# Side-chain changes in a nanobody against a Bordetella NADP-binding domain protein

The surface covered by the nanobody comprised the end of a helix, the proline-containing loop that follows it, the start of a strand and a second loop nearby. It offered charged side chains, small nonpolar patches and exposed backbone. This surface belongs to a 6-phosphogluconate dehydrogenase NADP-binding domain-containing protein from Bordetella, and the sequence used may represent one domain of it.

Target sequence: MDTISIIGLNDTGAHAARQLLACQPDCDITVYDRDPLRGEAFRGQATLAGSPAEALRESRLIVLALSDPHEIDRVLRRYSDGDVTVTLRGKQVLDLCPHAGDWGRQLAHAIRAAGADYRPSTARELPGLIAGAVSARSP

Starting nanobody: QLQLVESGGGLVQAGGSLRLSCTASGSTNNMGWFRQGPGKEREFVAYIFRIDGETYYADSVKGRFTISRDNAKNTLYLQMNSLKSEDTAVYYCAAEIFSGRRSFVWGKGTRVTVSS

The predicted pose of the binder on its target:
């Protein structure tokens, strides 16, 4: 089945990762956070990515849980509110920490221009959105 | 060769209670309960994380069901209160295994029938 990458393991991201682990037994999960201690909570449950690039490579479905705009730009290699310079072609980005205002709208456009589908979401919505992308469970 | 054996299923009247048990043949990581009703796909019921005991429930059972575990006995429990006819299903215990990817060991299931 598809792997899902969760980038950012703050309270929102960690909760989302646990919800997916609980609700989606057929789903493989990769997690990344700049603080490796946050990833350690998922050892033996998920793949621990060592970099944002690794997390982006692992999965078509990307869950962003980053509230700091500077960290988002670093993950996407985006400079001074410019273009996303990593390729996101064919990916779906679900943003759990969407930003209001012009910065958020510009981020959404930049992600879409890099080839991804972008959707502001909540952790509660994830199982339903991901079920549409992941095949049936095994008894 | 981890094995899971469920018990505690049976026939119960609506509004009643049952407690399901699942005994594992060895140490386990995260564990959960899933169920499959007549003519339905298997669905998530409840899950408990080993490291901190945090729990998560399907919306349809929140407030009525409680998952718990006894690590010393390698046993997982599901306390089911205020049972409804829609809770009729085969209940499966599952234990998470990770060896480069996620997989689960599943029990054979225990049947719960809720009559009106």
């Amino acid at each position: 089945m598809d792997t899902i990458s969760i980038i950012g393991l703050n309270d929102t991201g960690a909760h989302a990762a646990r919800q997916l682990l609980a609700c989606q037994p057929d789903c493989d999960i990769t997690v990344y956070d700049r603080d490796p201690l946050r990833g350690e909570a998922f050892r033996g449950q998920a793949t621990l990515a060592g970099s944002p690039a690794e997390a982006l490579r692992e999965s078509r479905l990307i869950v962003l849980a980053l509230s700091d705009p500077h960290e988002i730009d670093r993950v996407l290699r985006r400079y001074s509110d410019g273009d996303v310079t990593v390729t996101l072609r064919g990916k779906q980005v679900l943003d759990l920490c969407p930003h209001a205002g012009d910065w958020g709208r510009q981020l959404a456009h930049a992600i879409r221009a890099a080839g991804a589908d972008y959707r502001p979401s909540t952790a509660r919505e994830l199982p339903g959105l991901i079920a549409g992308a992941v095949s049936a469970r095994s008894p | 060769q981890l094995q899971l054996v469920e018990s505690g299923g049976g026939l119960v009247q609506a509004g009643g209670s049952l407690r399901l048990s699942c005994t594992a043949s060895g140490s386990t990581n995260n564990m959960g309960w899933f169920r499959q009703g007549p003519g339905k796909e298997r669905e998530f019921v409840a899950y408990i994380f080993r490291i901190d005991g945090e729990t998560y429930y399907a919306d349809s059972v929140k407030g009525r069901f409680t998952i718990s575990r006894d690590n010393a006995k390698n046993t997982l429990y599901l306390q089911m209160n205020s049972l409804k006819s829609e809770d009729t299903a085969v209940y499966y215990c599952a234990a998470e295994i990770f060896s480069g990817r996620r997989s689960f060991v599943w029990g054979k299931g225990t049947r719960v029938t809720v009559s009106s």

Residues are numbered sequentially along each chain, without an antibody numbering scheme. All structures and outcomes described here came from computational prediction, and none was measured in a laboratory.

In the starting model, binder F44, Y47, F49 and Y56 lay along the target helix, while binder D52 and E54 formed salt bridges with its R18. Binder F34, F104 and W106 gathered around target P25. Binder R102 hydrogen-bonded to the neighbouring target backbone, and binder R101 paired with target D28. Binder N30 and F98 met the second loop around target Q45, and binder R42 touched the target's C-terminal tail.

Each candidate was built from and compared with the baseline, meaning the best design up to that point.

## F49G

With F49G, the nanobody was predicted to bind far more weakly. The phenylalanine had rested against R18 and L21 of the target helix, and with glycine the binder could no longer be placed reliably. Glycine removes the side chain and loosens the backbone, so the loss probably reflected missing nonpolar contact, perhaps compounded by flexibility. The baseline stayed as it was.

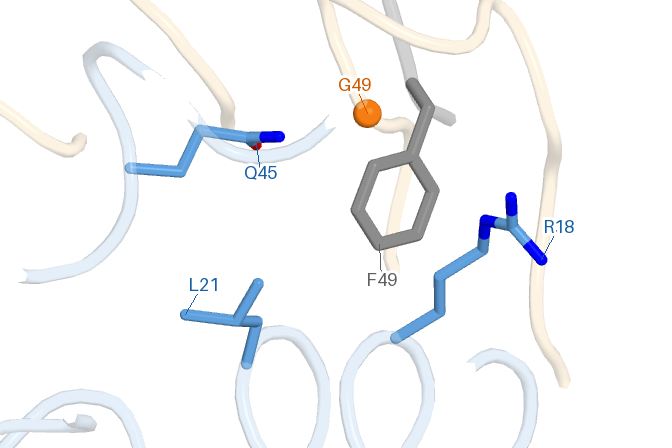
Binder F49G beside target R18, L21 and Q45, with the old side chain in gray, the new residue in orange and target residues in blue. Here and below, any dashes link polar atoms that lie close in one sampled model; the text follows the consensus of the predictions, so the two can differ.

## D52S

D52S was expected to hurt and was not kept. The aspartate had formed a salt bridge with target R18, whereas serine found no stable partner. Binder R42 also lost contact with target S138 and P139. A negative charge near R18 therefore seemed useful, even with binder E54 already beside it.

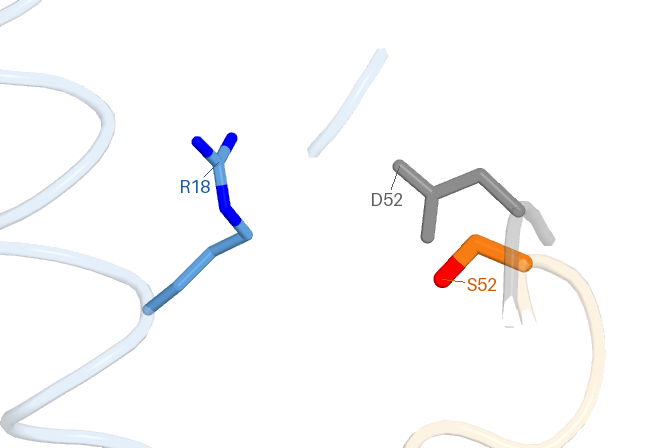
Binder D52S with target R18.

## R101M

R101M left the modelled interaction about as strong as before. The salt bridge to D28 on the target strand disappeared, methionine only grazed target G44, and binder R102 gained contact with target Q45. Either the ion pair contributed little, as is common for those exposed to water, or the new contacts offset its loss. The baseline retained arginine.

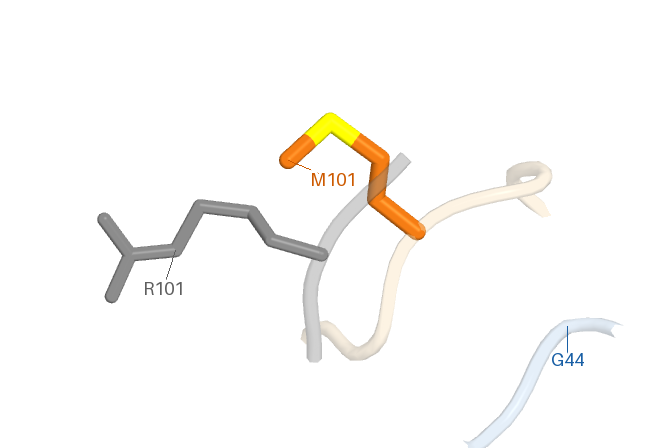
Binder R101M near target G44, with the old binder superimposed on the new pose.

## F98M

Predicted binding was essentially unchanged by F98M. Phenylalanine had covered target loop residues G44, Q45 and A46, but methionine made no lasting contact. Binder R102 again reached target Q45, and binder R42 left target S138 and P139. In this setting the phenyl ring's contribution appeared modest or replaceable, and the change was not carried forward.

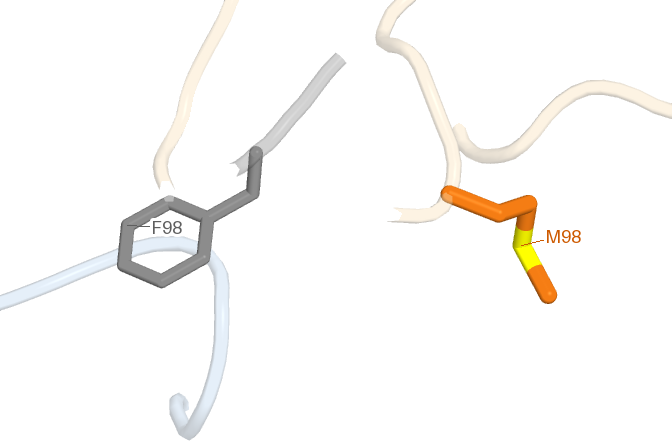
Binder F98M, with the old binder superimposed on the new pose and no target residue near enough to draw.

## N30Y

The modelled interaction got weaker with N30Y. Asparagine had hydrogen-bonded to target Q45, while the tyrosine candidate gave no dependable binding geometry. A large ring may have been hard to accommodate where a small polar group had met the loop, so the likely problem was fit. N30 was retained.

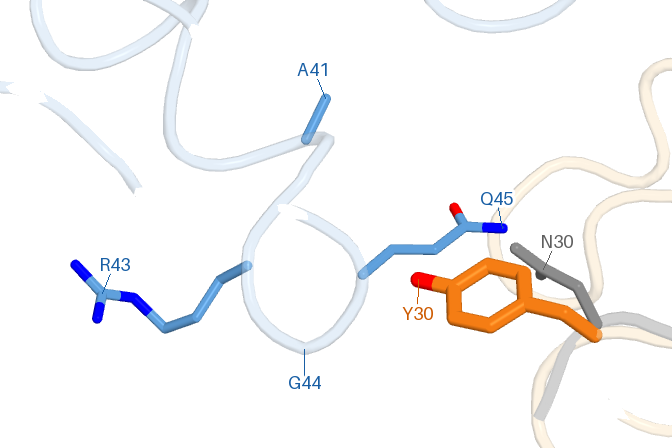
Binder N30Y with target A41, R43, G44 and Q45.

## F49Q

F49Q was expected to hurt greatly and was discarded. As with glycine, removing the ring that lay against target R18 and L21 left the binder's placement uncertain. Glutamine has a substantial side chain and lacks glycine's flexibility, so the two results together suggested a need for a broad nonpolar face against the leucine and the arginine's hydrocarbon stem.

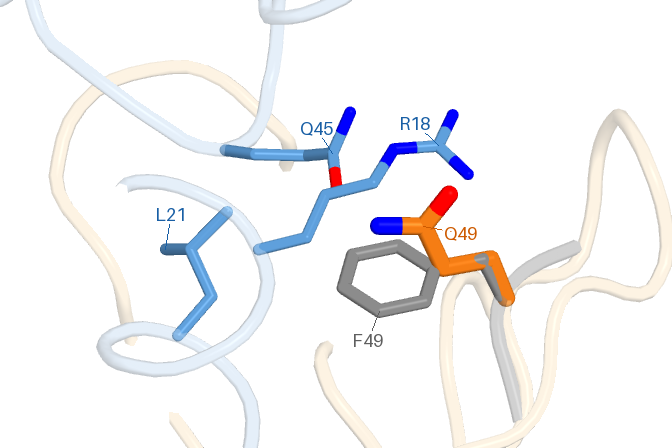
Binder F49Q with target R18, L21 and Q45, the variant superimposed on the earlier design's pose.

## F104H

The F104H candidate was predicted to bind more tightly and became the baseline. Histidine sat against target P25, as phenylalanine had. Elsewhere, binder E54 settled against target R18, and binder R42 lost target S138 and P139, suggesting that those tail contacts were dispensable. A smaller, polar ring may have suited a proline bordered by exposed backbone, although the contacts alone did not establish the cause.

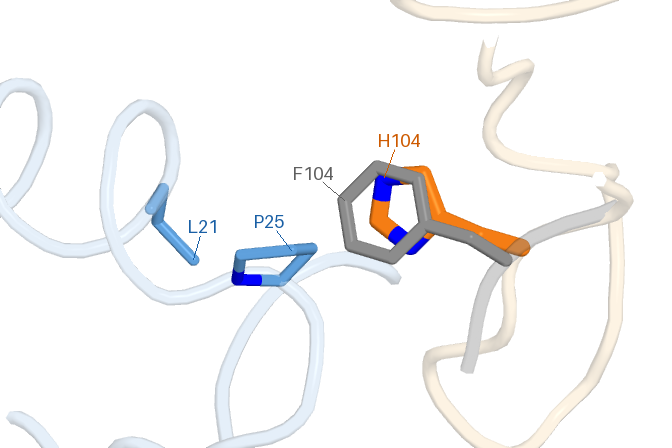
Binder F104H with target L21 and P25.

## H104Y

H104Y made the modelled interaction much weaker, and histidine stayed. Tyrosine kept the contact with target P25 and added a hydrogen bond to the backbone of target L21, a residue that binder Y47 also touched. However, binder E54 lost its close fit against target R18, and binder R102 lost a hydrogen bond that it made to the target P25 backbone in the baseline. The longer side chain may have disturbed its neighbours, though this did not clearly account for so large a loss.

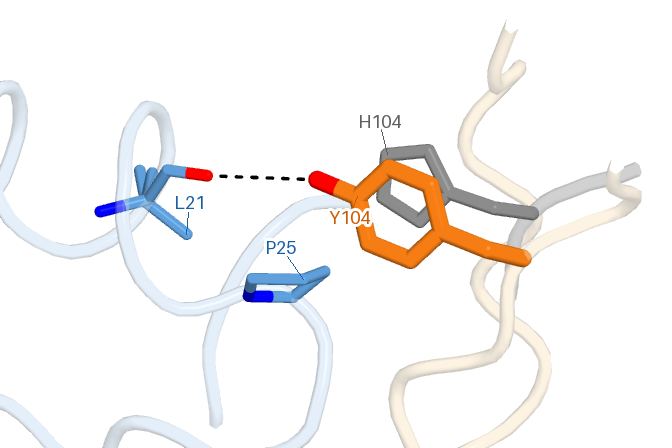
Binder H104Y with target L21 and P25.

## H104W

With H104W, the binder was predicted to bind more weakly. Tryptophan lay against target P25 and hydrogen-bonded to its backbone, but the nanobody shifted on the target. Binder W106 lost P25, while binder F98 regained contacts with target G44, Q45 and A46 that had lapsed in the baseline. The bulky ring seemed to fit only by displacing the binder, and it was not kept.

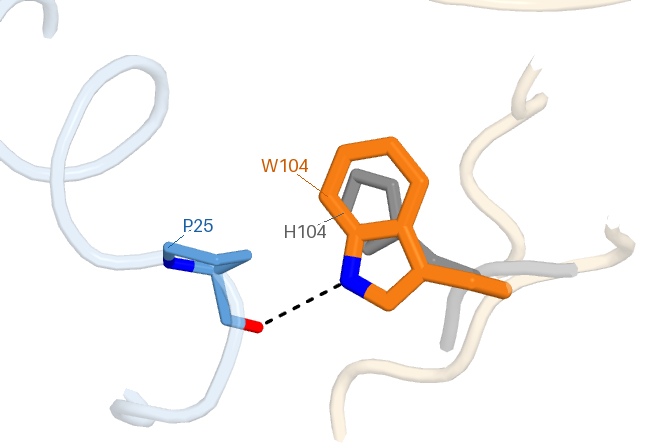
Binder H104W with target P25.

## N30D

N30D was expected to hurt. Aspartate preserved the hydrogen bond to target Q45, and binder F98 gained contact with target G44, so the contacts did not explain the result. Because the two side chains are nearly the same shape, one possible cost was partly shielding a charge from water. The baseline kept asparagine.

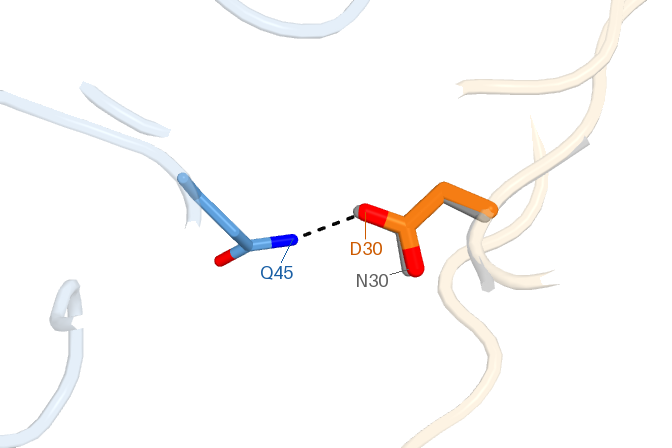
Binder N30D with target Q45.

## E96T

E96T was expected neither to help nor to hurt, and it was set aside. Glutamate had only brushed target Q45, and threonine made no persistent contact. Binder Y56 gained a hydrogen bond to target H15, and binder Y47 and F98 reached target L21 and G44, respectively, while binder R102 lost its bond to the target P25 backbone. The charge at position 96 appeared unnecessary.

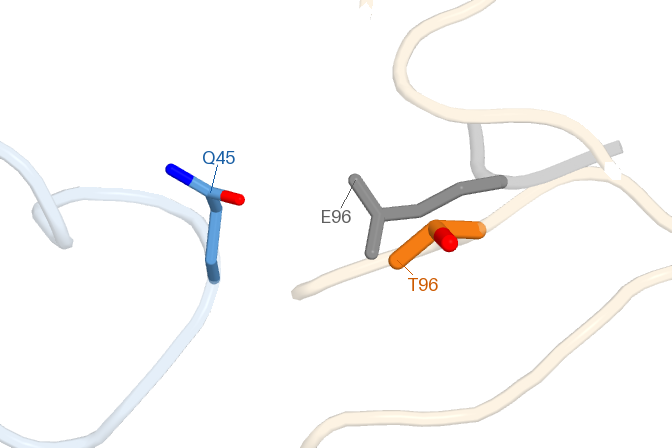
Binder E96T with target Q45.

## Y47K

Under Y47K the modelled interaction got weaker. Lysine maintained tyrosine's contact with target A22 and added a hydrogen bond to the target L21 backbone, while binder F98 reached target G44 and Q45. Binder E54, however, no longer nestled against target R18, and binder R102 lost its bond to the target P25 backbone. A flexible, charged chain probably covered this nonpolar helix end less well than a ring, and tyrosine was retained.

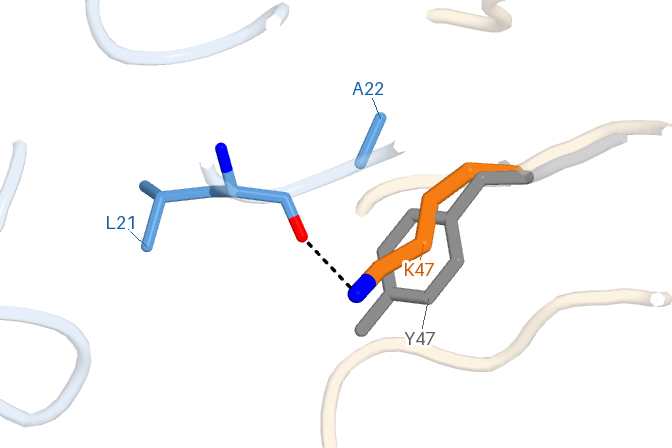
Binder Y47K with target L21 and A22.

## E96M

E96M was expected to help, and it joined F104H in the baseline. Where glutamate had scarcely reached target Q45, methionine lay against it, and binder F98 covered target G44, Q45 and A46. Binder R102 lost its bond to the target P25 backbone here too, so that bond seemed inessential. Since threonine had removed the charge without benefit, the gain plausibly came from methionine's longer nonpolar reach.

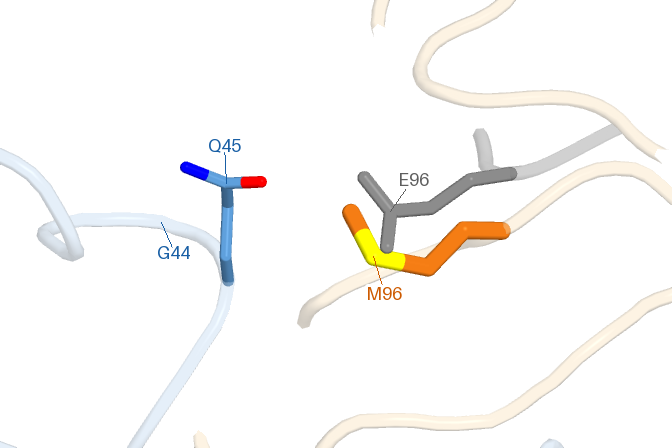
Binder E96M with target G44 and Q45.

## D52E

The D52E candidate was predicted to bind about as tightly as the baseline, which kept aspartate. The salt bridge with target R18 dwindled to a glancing contact, and binder F49 lost a contact it had been making with target Q45. Set beside D52S, this suggested that negative charge near the arginine mattered more than a precisely formed ion pair.

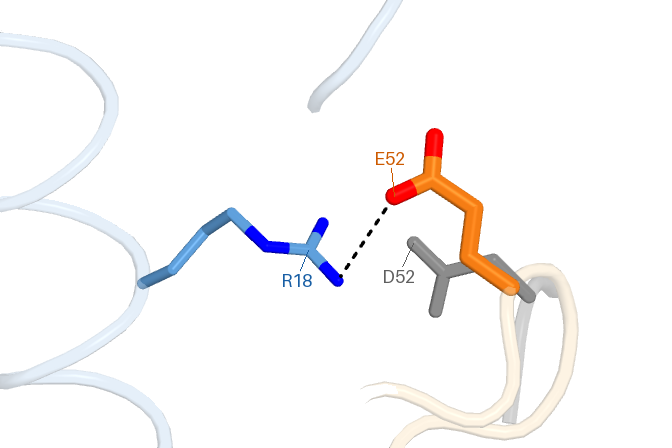
Binder D52E with target R18.

## F98W

The modelled interaction got stronger with F98W, and the change was kept. Tryptophan met the same target residues as phenylalanine: G44, Q45 and A46. Its wider ring may have covered this loop more fully, since glycine and alanine leave the backbone accessible. Methionine's earlier neutral result was compatible with phenylalanine having made limited use of the site. Tryptophan was tried only alongside M96 and H104, so its benefit may have depended on them.

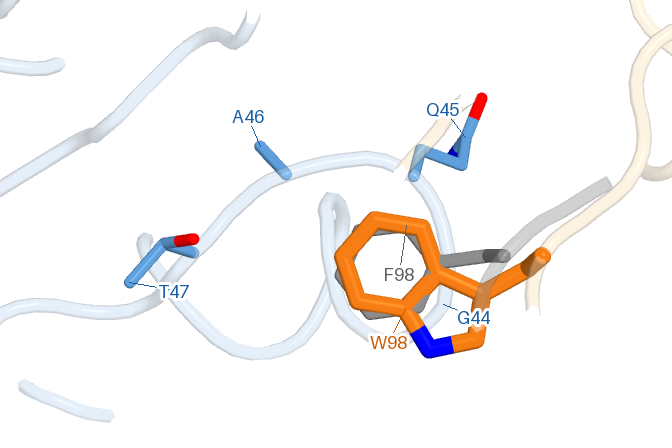
Binder F98W with target G44, Q45, A46 and T47.

## E96M+F98W+F104H

The best design overall carried E96M+F98W+F104H. It was predicted to bind far more tightly than the starting nanobody, and its interface was modelled with confidence. In that model, binder H104 both touched target P25 and hydrogen-bonded to its backbone.

Final nanobody: QLQLVESGGGLVQAGGSLRLSCTASGSTNNMGWFRQGPGKEREFVAYIFRIDGETYYADSVKGRFTISRDNAKNTLYLQMNSLKSEDTAVYYCAAMIWSGRRSHVWGKGTRVTVSS

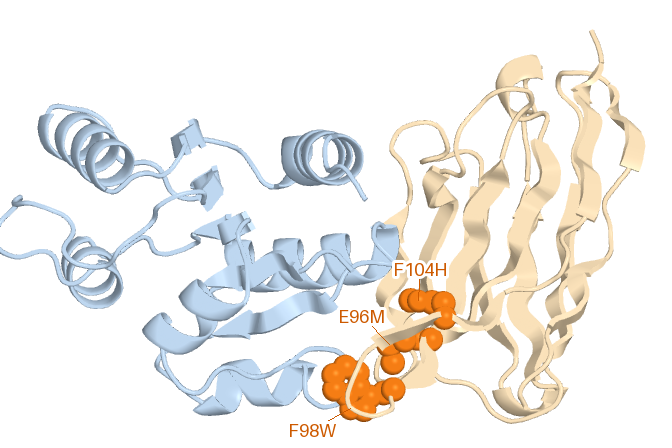
The final complex, with the target in pale blue, the binder in pale orange and side chains that differ from the start as orange spheres.

Along the target helix, the predictions favored aromatic side chains at binder positions 47 and especially 49, with an acidic residue at 52 near target R18. At the loop around target Q45, they favored a small neutral amide at binder position 30, a long nonpolar chain at 96 and a broad ring at 98. Beside target P25, they favored compact histidine at binder position 104. Binder F34, F44, E54, Y56, R102 and W106 completed the interface but were never varied, while position 101 tolerated losing its salt bridge.

The predictions disfavored removing the rings at binder positions 47 and 49, neutralizing 52, placing bulk or negative charge at 30, and enlarging 104. New hydrogen bonds to the target backbone did not rescue the changes at 47 or 104, so this surface appeared to reward side chains that fit their own patch without unsettling their neighbours.